# Nanobody design against pseudoazurin

Target, pseudoazurin from Alphaproteobacteria: MPNRGEAGVMVFEPAFIEAAPGNTLRFIATDRGHNAQGIEGMLPEGAAAFISRPGDDFELTVTKEGIYGVKCTPHFAMGMVALIQVGAADNLDAALDVKHRGKAAGVFENLFAQVRQ

Starting nanobody (both chains are numbered sequentially): QVQLQESGGGLVQPGGSLRLSCAASGRIGGIIRASWFRQAPGKEREFVAVARKSDGWTFYADSVQGRFTVSRDDAKNTVYLQMNSLKPEDTAVYYCAIYLGNRGGRVELYWGQGTQVTVSA

This is the structural model for those sequences.
Amino acid sequence: MPNRGEAGVMVFEPAFIEAAPGNTLRFIATDRGHNAQGIEGMLPEGAAAFISRPGDDFELTVTKEGIYGVKCTPHFAMGMVALIQVGAADNLDAALDVKHRGKAAGVFENLFAQVRQ
Amino acid sequence: QVQLQESGGGLVQPGGSLRLSCAASGRIGGIIRASWFRQAPGKEREFVAVARKSDGWTFYADSVQGRFTVSRDDAKNTVYLQMNSLKPEDTAVYYCAIYLGNRGGRVELYWGQGTQVTVSA
């Protein structure tokens, strides 16, 4: 099921998503202040960067296998992040080396623990 | 095949200390990242601490910062969680999670079975 945010909370729901190459994920903006931005260093090699406008629904077609780290730009430090696994997690080592601050670090650790073998 | 053995839990009074161990055995190429999580009755699993091999980075949940220390003994493929100044709210089942790398196209992430820590008078 496509990813979507829930009303007024600082979370993506679900925060961990497994997908296949070619799937399209929909990020539904439940409040005007939320967006979806790909995190530098947490995208598969060759995947395009993305950032949606706050308040807009956003569709992301994932064509490259790997781990996609996603944040809500203004709420990143509060832990509003998500992780998408598209097929094989070939960039997991690189994604794990990205340093995060605040609550995002703990939330990502919980998400990384869900990556499939 | 890799197996994790957690130990060191038990019953302790408030203000006490425990040291949890998570020993990995089998085909261990080296522990790249080790994390501790906990789950109290009726609550969701929560992050506690993480240690990364590449740069020695550690990070702690706010609730345990300054009281808990994660460490590792690479010669024994063992990860530790030193828990000091324990409080009743630290009561939970503690789990280790060990990342060994993406080897042969397979993510090598393993979980321990959990060890109970109970802090009560």

All structures and effects on binding described here are computed predictions, not measurements.

## Trial 1

Under Arg52→Trp, Trp57→Val, Gly101→Asn and Tyr110→Gln, the predicted affinity moves downward. In CDR2, Arg52 hydrogen-bonds to the backbone of target Leu96 and Asp97, whereas Trp52 lies along target Asp97 to His100. The nanobody shifts, and its Phe47 and Val50 lose contact with target Glu109, which may outweigh the new packing. The starting design remains the parent.

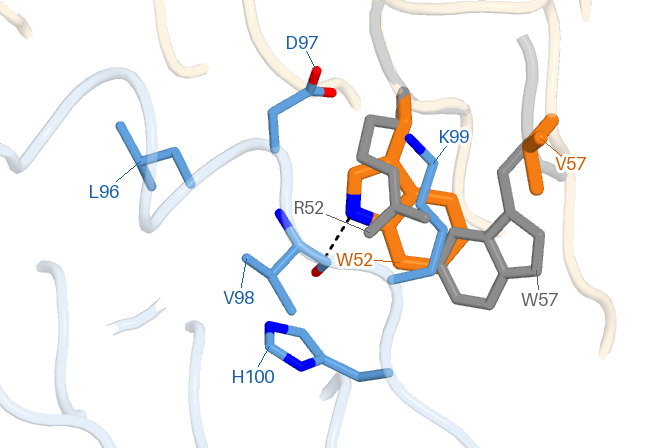
Arg52→Trp and Trp57→Val near target Leu96 to His100, with the old binder laid onto the new pose; old side chains are gray, new ones orange and target residues blue. Each close-up shows one of several predicted models, with close polar atoms joined by dashes; only those that persist from model to model count as bonds in the text.

## Trial 2

Once Ser35→Arg, Glu108→Asp and Leu109→Arg are made, the predicted interaction is undermined. No reliable pose emerges. In the parent, Ser35 hydrogen-bonds to target Glu109 and Leu109 rests on target Ala113, so long, charged arginines may fit poorly at either site.

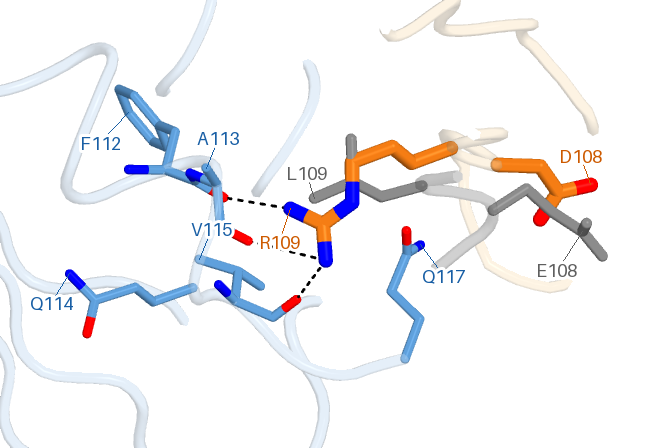
Leu109→Arg and Glu108→Asp near target Ala113 and Gln117.

## Trial 3

Were the binder to take on Arg33→Tyr, Trp57→Ile and Val107→Tyr, the expected result would be a large loss of binding. The variant cannot be placed with confidence. Arg33, in CDR1, hydrogen-bonds to the backbone of target Leu96 and forms a salt bridge with target Glu109, which neutral tyrosine cannot do. Tyr107 may also crowd target Leu92.

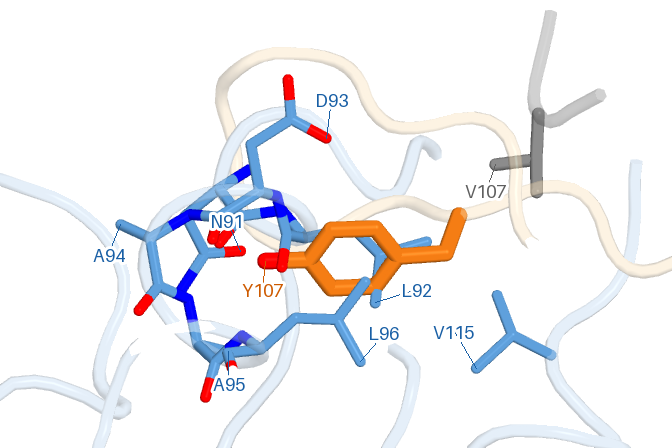
Val107→Tyr, overlaid on the parent's pose, near target Leu92, Asp93 and Val115.

## Trial 4

Under Phe59→Lys, Leu109→Asp and Tyr110→Glu, the modelled affinity falls sharply. The pose is uncertain, but the parent's Phe59 and Leu109 cover target Ala105 and Ala113, respectively. Charged replacements are probably poor partners for these small nonpolar surfaces.

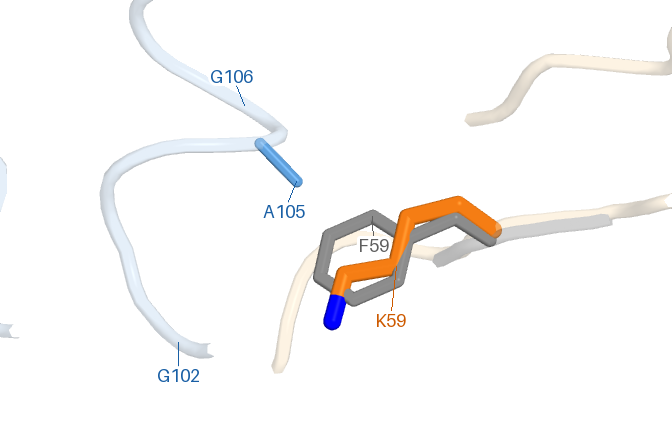
Phe59→Lys, overlaid on the parent's pose, near target Ala105 and Gly106.

## Trial 5

Once Arg52→Ser, Gly101→Lys and Glu108→Asn are made, the predicted interaction is greatly strengthened. Ser52 gives up the arginine's hydrogen bonds but removes a positive charge from beside target Lys99. In CDR3, Lys101 forms a salt bridge with target Asp93, which glycine only grazed, and Asn108 settles against target Gln117.

Binder Lys53 also pairs with target Asp93, and binder Arg106 with target Asp90, while binder Tyr99 lets go of Asp93. Better charge matching plausibly explains the gain, though no mutation is isolated. This variant becomes the parent.

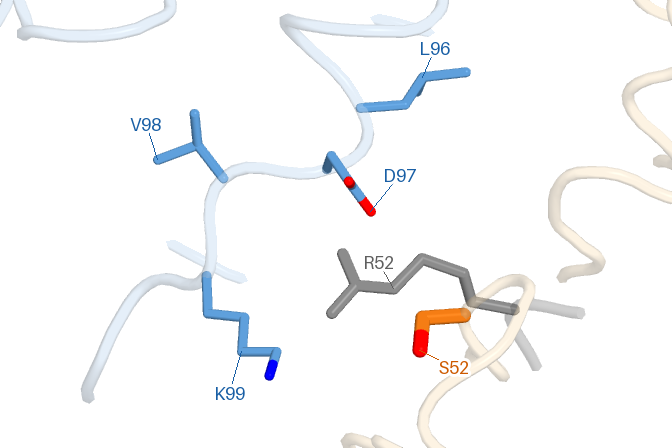
Arg52→Ser near target Leu96, Asp97 and Lys99.

## Trial 6

Adding Trp57→Arg, Tyr99→Arg and Asn102→Asp would be expected to weaken binding. Arg57 brings a like charge close to target Lys99, and the salt bridge from binder Asp55 to that lysine disappears. Arg99 keeps the tyrosine's contact with target Leu96 and reaches target Phe112, but places a charge among nonpolar side chains. Either could be costly.

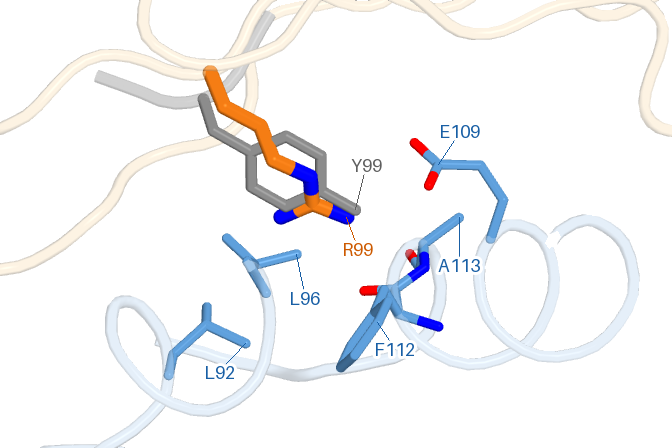
Tyr99→Arg near target Leu96 and Phe112.

## Trial 7

Under Arg33→Tyr, Asp55→Glu, Asn108→Gln and Leu109→Trp, the computed affinity drops steeply. There is no dependable pose to inspect. Tyr33 again removes the charge that pairs with target Glu109, and tryptophan may be too bulky for the leucine's place on target Ala113.

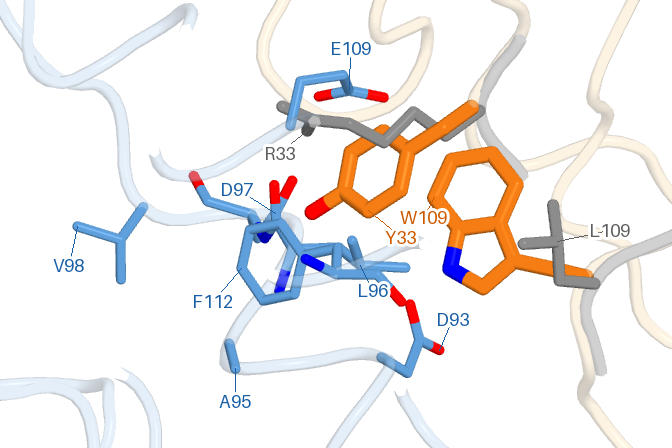
Arg33→Tyr and Leu109→Trp, overlaid on the parent's pose, with target Leu96, Glu109 and Phe112.

## Trial 8

Once Ala34→Met, Val50→Leu, Ser54→Lys and Trp57→Arg are made, the predicted interaction is strengthened. Ser54 had no stable contact, whereas Lys54 reaches the carboxylates of target Asp93 and Asp97, a plausible source of the gain. Leu50 keeps the valine's packing on target Glu109, and binder Phe59 joins it as Ser35 and Phe37 withdraw.

Met34 makes no lasting contact. Neither does Arg57, which gives up the tryptophan's packing and this time stays clear of target Lys99. All four mutations pass into the new parent.

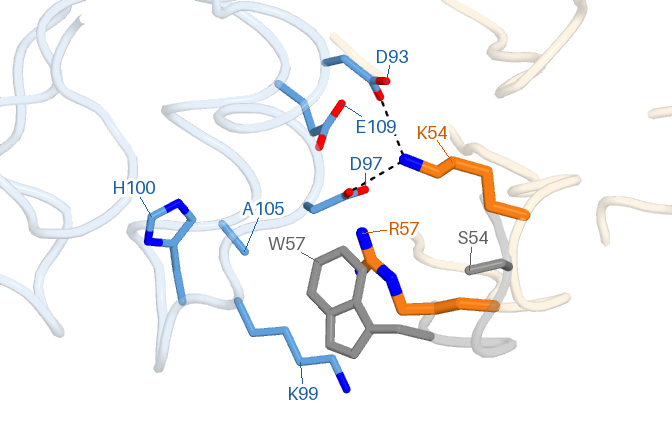
Trp57→Arg and Ser54→Lys near target Asp93, Asp97 and Lys99.

## Trial 9

With Leu50→His, Lys54→Asn, Arg106→Tyr and Asn108→Ser, the expected result is a large loss of binding. No convincing pose is found. Neutral residues at binder positions 54 and 106 cannot keep the salt bridges to target Asp90, Asp93 and Asp97, which may be the cause.

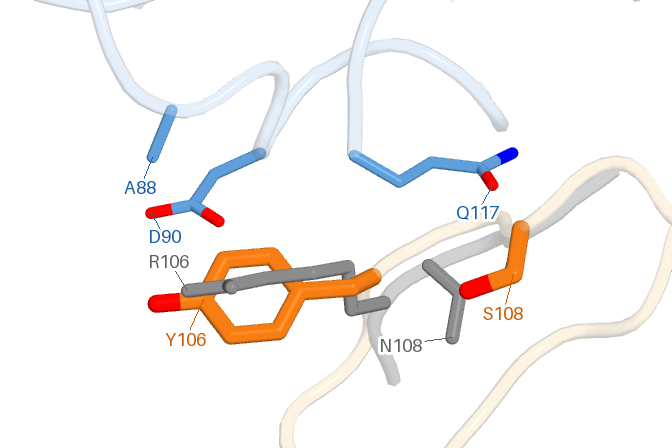
Arg106→Tyr and Asn108→Ser, overlaid on the parent's pose, near target Asp90 and Gln117.

## Trial 10

Under Arg33→Tyr, Leu50→Gly, Arg106→Ser and Val107→Asp, the predicted affinity moves far downward. The pose is unresolved. The mutations remove the arginines paired with target Glu109 and Asp90, as well as the leucine packed on Glu109. They also put an acid where Val107 touches target Leu92 and Asp93, probably inviting repulsion.

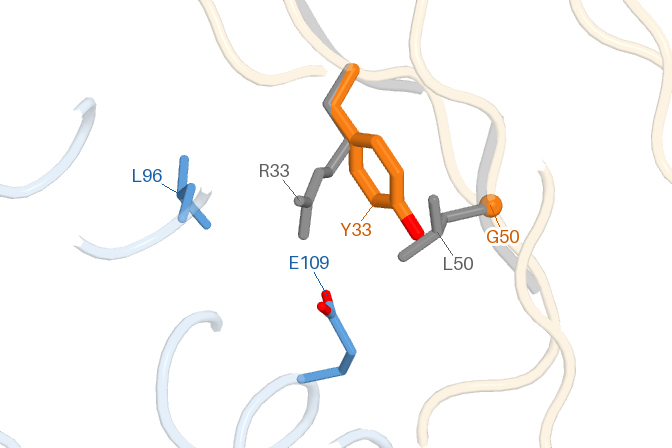
Arg33→Tyr and Leu50→Gly, overlaid on the parent's pose, near target Leu96 and Glu109.

## Trial 11

Once Ile32→Met, Lys54→His, Arg57→Leu and Arg106→Leu are made, the modelled interaction is severely undermined. His54 only brushes the target and Leu106 makes no lasting contact, so their predecessors' salt bridges to the target aspartates are gone. Met32 packs more closely on target Asp93 and Leu96, apparently without compensating.

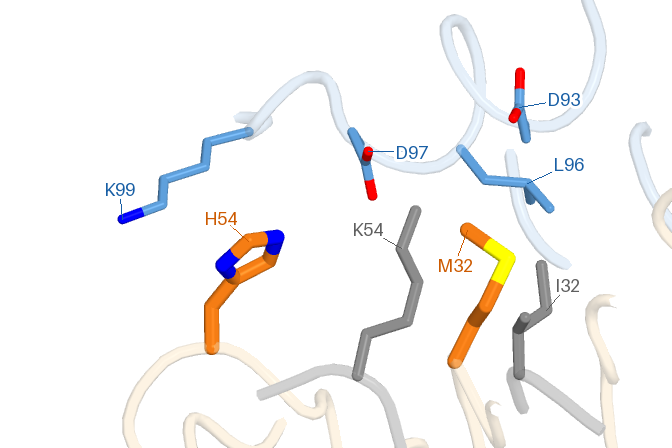
Ile32→Met and Lys54→His near target Asp93, Leu96 and Asp97.

## Trial 12

Were the binder to take on Arg57→Asn, Phe59→Tyr, Tyr99→Phe and Lys101→Tyr, predicted binding would be much weaker. Tyr101 offers target Asp93 a hydrogen bond in place of a salt bridge, and binder Lys54 also loses its pairing with Asp93. Tyr59 bonds to the backbone of target His100 but leaves target Gly106 and Glu109. These losses seem to outweigh the new contact of Phe99 with target Phe112.

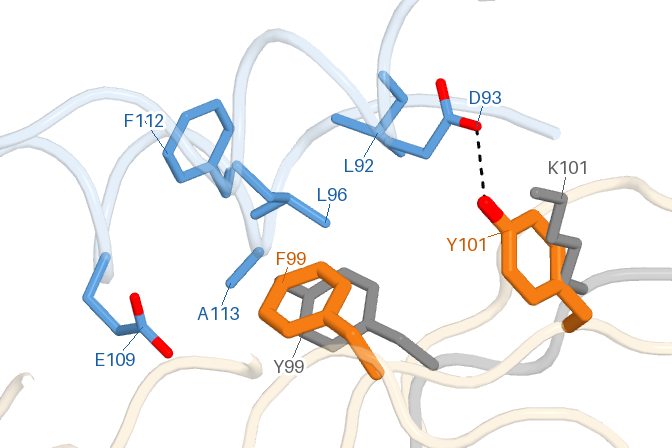
Tyr99→Phe and Lys101→Tyr near target Asp93, Leu96 and Phe112.

## Trial 13

Under Phe59→Lys, Tyr99→Val and Leu109→Val, the expected affinity falls sharply. The variant has no trustworthy pose. Lysine removes the ring lying across target Ala105, Gly106 and Glu109, and the valines may be too short to cover target Leu96 and Ala113.

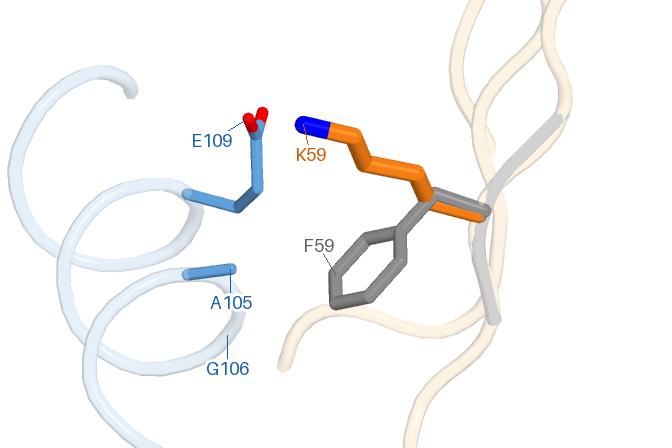
Phe59→Lys, overlaid on the parent's pose, near target Ala105, Gly106 and Glu109.

## Trial 14

Once Phe59→Asn, Asn108→Gln and Leu109→Ser are made, the predicted interaction is weakened. Gln108 keeps the contact with target Gln117, but Asn59 loses the ring's packing and Ser109 leaves target Ala113. Small polar side chains seem unable to cover this helix. Binder Arg106 also parts from target Asp90.

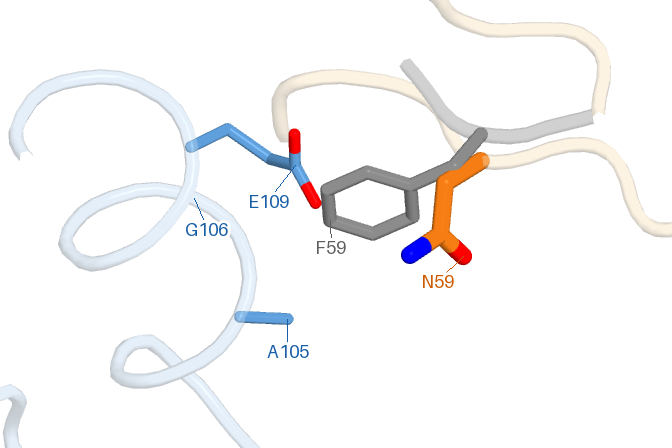
Phe59→Asn near target Ala105, Gly106 and Glu109.

## Trial 15

Introducing Ile28→Thr, Gly30→Asp, Tyr99→Arg and Arg103→Ser would be expected to cost binding. Of these positions, only 99 touches the target. The arginine stays on target Leu96 and bonds to the backbone of target Phe112, while binder Phe59 slips off target Glu109. A charge may suit this nonpolar spot poorly, though the other mutations could act through loop shape or overall charge.

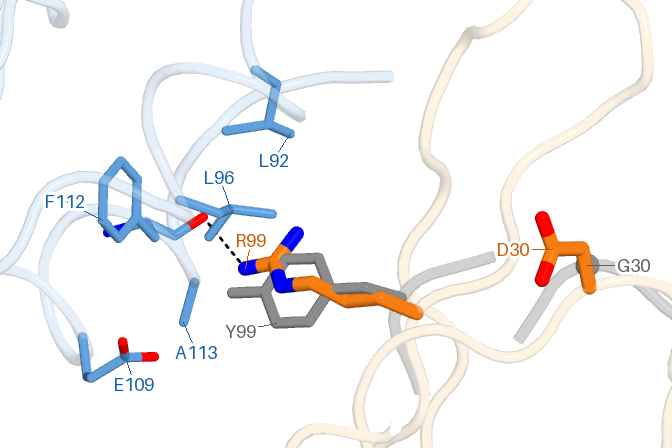
Tyr99→Arg and Gly30→Asp, with target Leu96, Glu109 and Phe112.

## Trial 16

Under Leu50→Val, Phe59→Pro and Arg106→Tyr, the computed affinity drops steeply. Val50 still packs on target Glu109, but Pro59 loses the ring's hold on that helix. Tyr106 touches target Asp90 without the arginine's salt bridge. Both losses probably contribute.

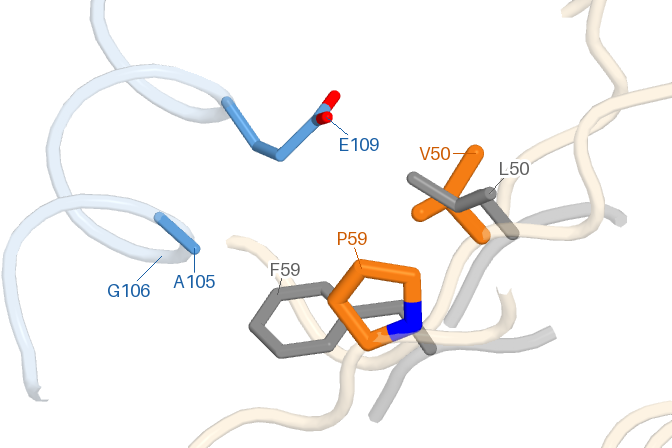
Phe59→Pro and Leu50→Val near target Ala105, Gly106 and Glu109.

## Trial 17

Once Arg57→Trp, Tyr99→Arg and Arg106→Pro are made, the predicted interaction is greatly undermined. Trp57 regains its packing on target Lys99 and Ala105, and Arg99 again reaches target Phe112. However, Pro106 abandons target Asp90, and binder Lys54 loses its salt bridges to target Asp93 and Asp97. The charge pairs appear to matter more than the added packing.

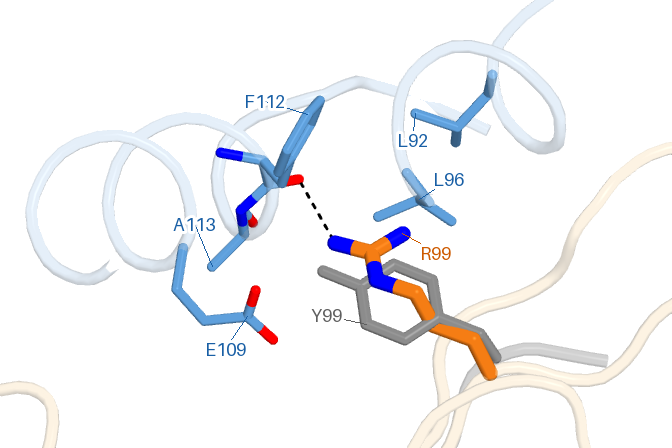
Tyr99→Arg near target Leu92, Leu96 and Phe112.

## Trial 18

Were the binder to take on Phe59→Asn, Val107→Thr and Leu109→Gly, the modelled result would be a large loss of binding. Asn59 only grazes target Ala105, while Gly109 loses the packing on target Ala113 and the backbone hydrogen bond to target Gln117. Thr107 keeps target Leu92 but leaves Asp93, whose salt bridge with binder Lys54 also breaks. The damage is probably shared.

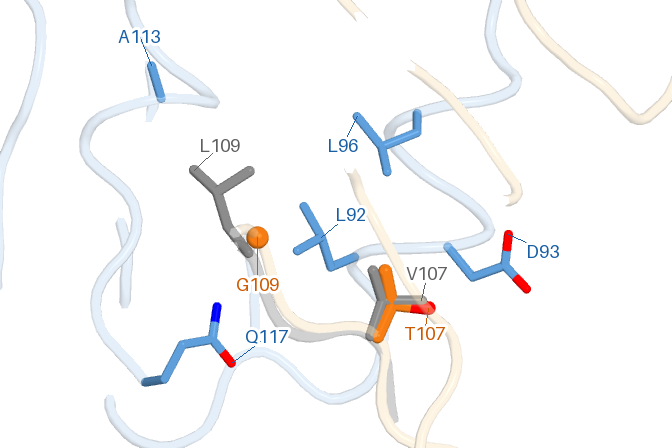
Val107→Thr and Leu109→Gly near target Leu92, Ala113 and Gln117.

## Trial 19

Under Arg33→Gly, Arg57→Tyr, Phe59→Pro and Tyr99→Trp, the predicted affinity moves downward. Gly33 loses the arginine's links to target Leu96 and Glu109, and Pro59 retains only target Ala105. Trp99 spreads over target Leu92, Leu96 and Phe112, and Tyr57 packs on target Lys99, which may soften the loss.

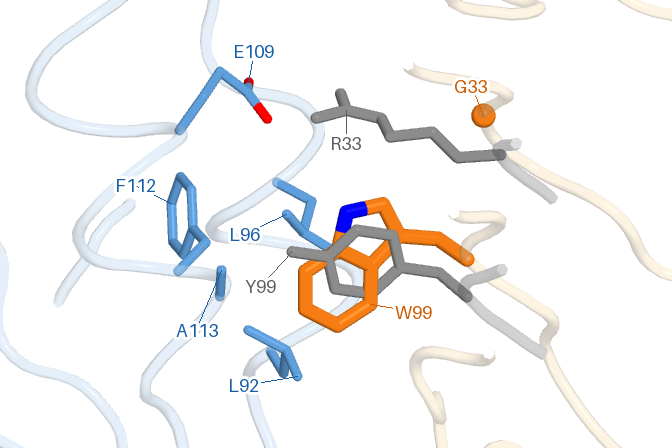
Tyr99→Trp and Arg33→Gly near target Leu96, Glu109 and Phe112.

## Final design

The best design comes from trial 8 and includes the mutations of trial 5. It has a confidently modelled interface and is predicted to bind far better than the starting nanobody.

Sequence: QVQLQESGGGLVQPGGSLRLSCAASGRIGGIIRMSWFRQAPGKEREFVALASKKDGRTFYADSVQGRFTVSRDDAKNTVYLQMNSLKPEDTAVYYCAIYLKNRGGRVNLYWGQGTQVTVSA

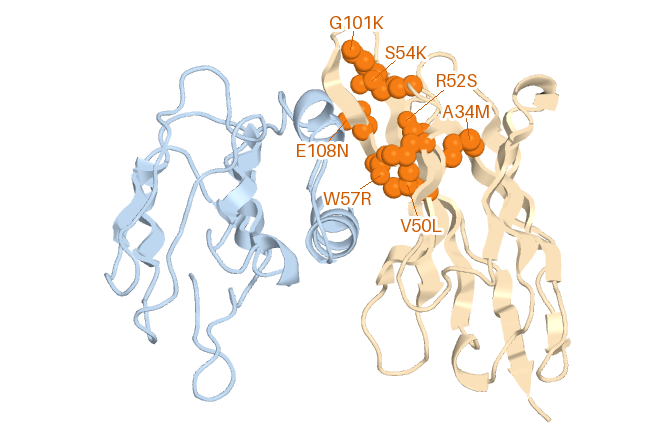
The final complex, with the target pale blue, the binder pale orange and side chains that differ from the start as orange spheres.

## What the target wants

The predictions favor positive side chains facing the target's acids: binder Lys54 at Asp93 and Asp97, Lys101 at Asp93, Arg106 at Asp90, and Arg33 at Glu109. Conversely, binder Asp62 pairs with target Lys103.

They also favor hydrophobic cover for the helices. Binder Phe59 lies over target Ala105, Gly106 and Glu109, with binder Phe47 and Leu50 also against Glu109. Binder Tyr99 sits on target Leu96, Val107 on target Leu92, and Leu109, Phe37 and Trp111 on target Ala113. Neutral Asn108 and the backbone of Leu109 meet target Gln117.

The models argue against trading salt bridges for packing, placing charged or small residues at binder positions 59, 99 and 109, and probably bringing a positive charge close to target Lys99. Because every trial combines mutations, these preferences are inferred from recurring patterns.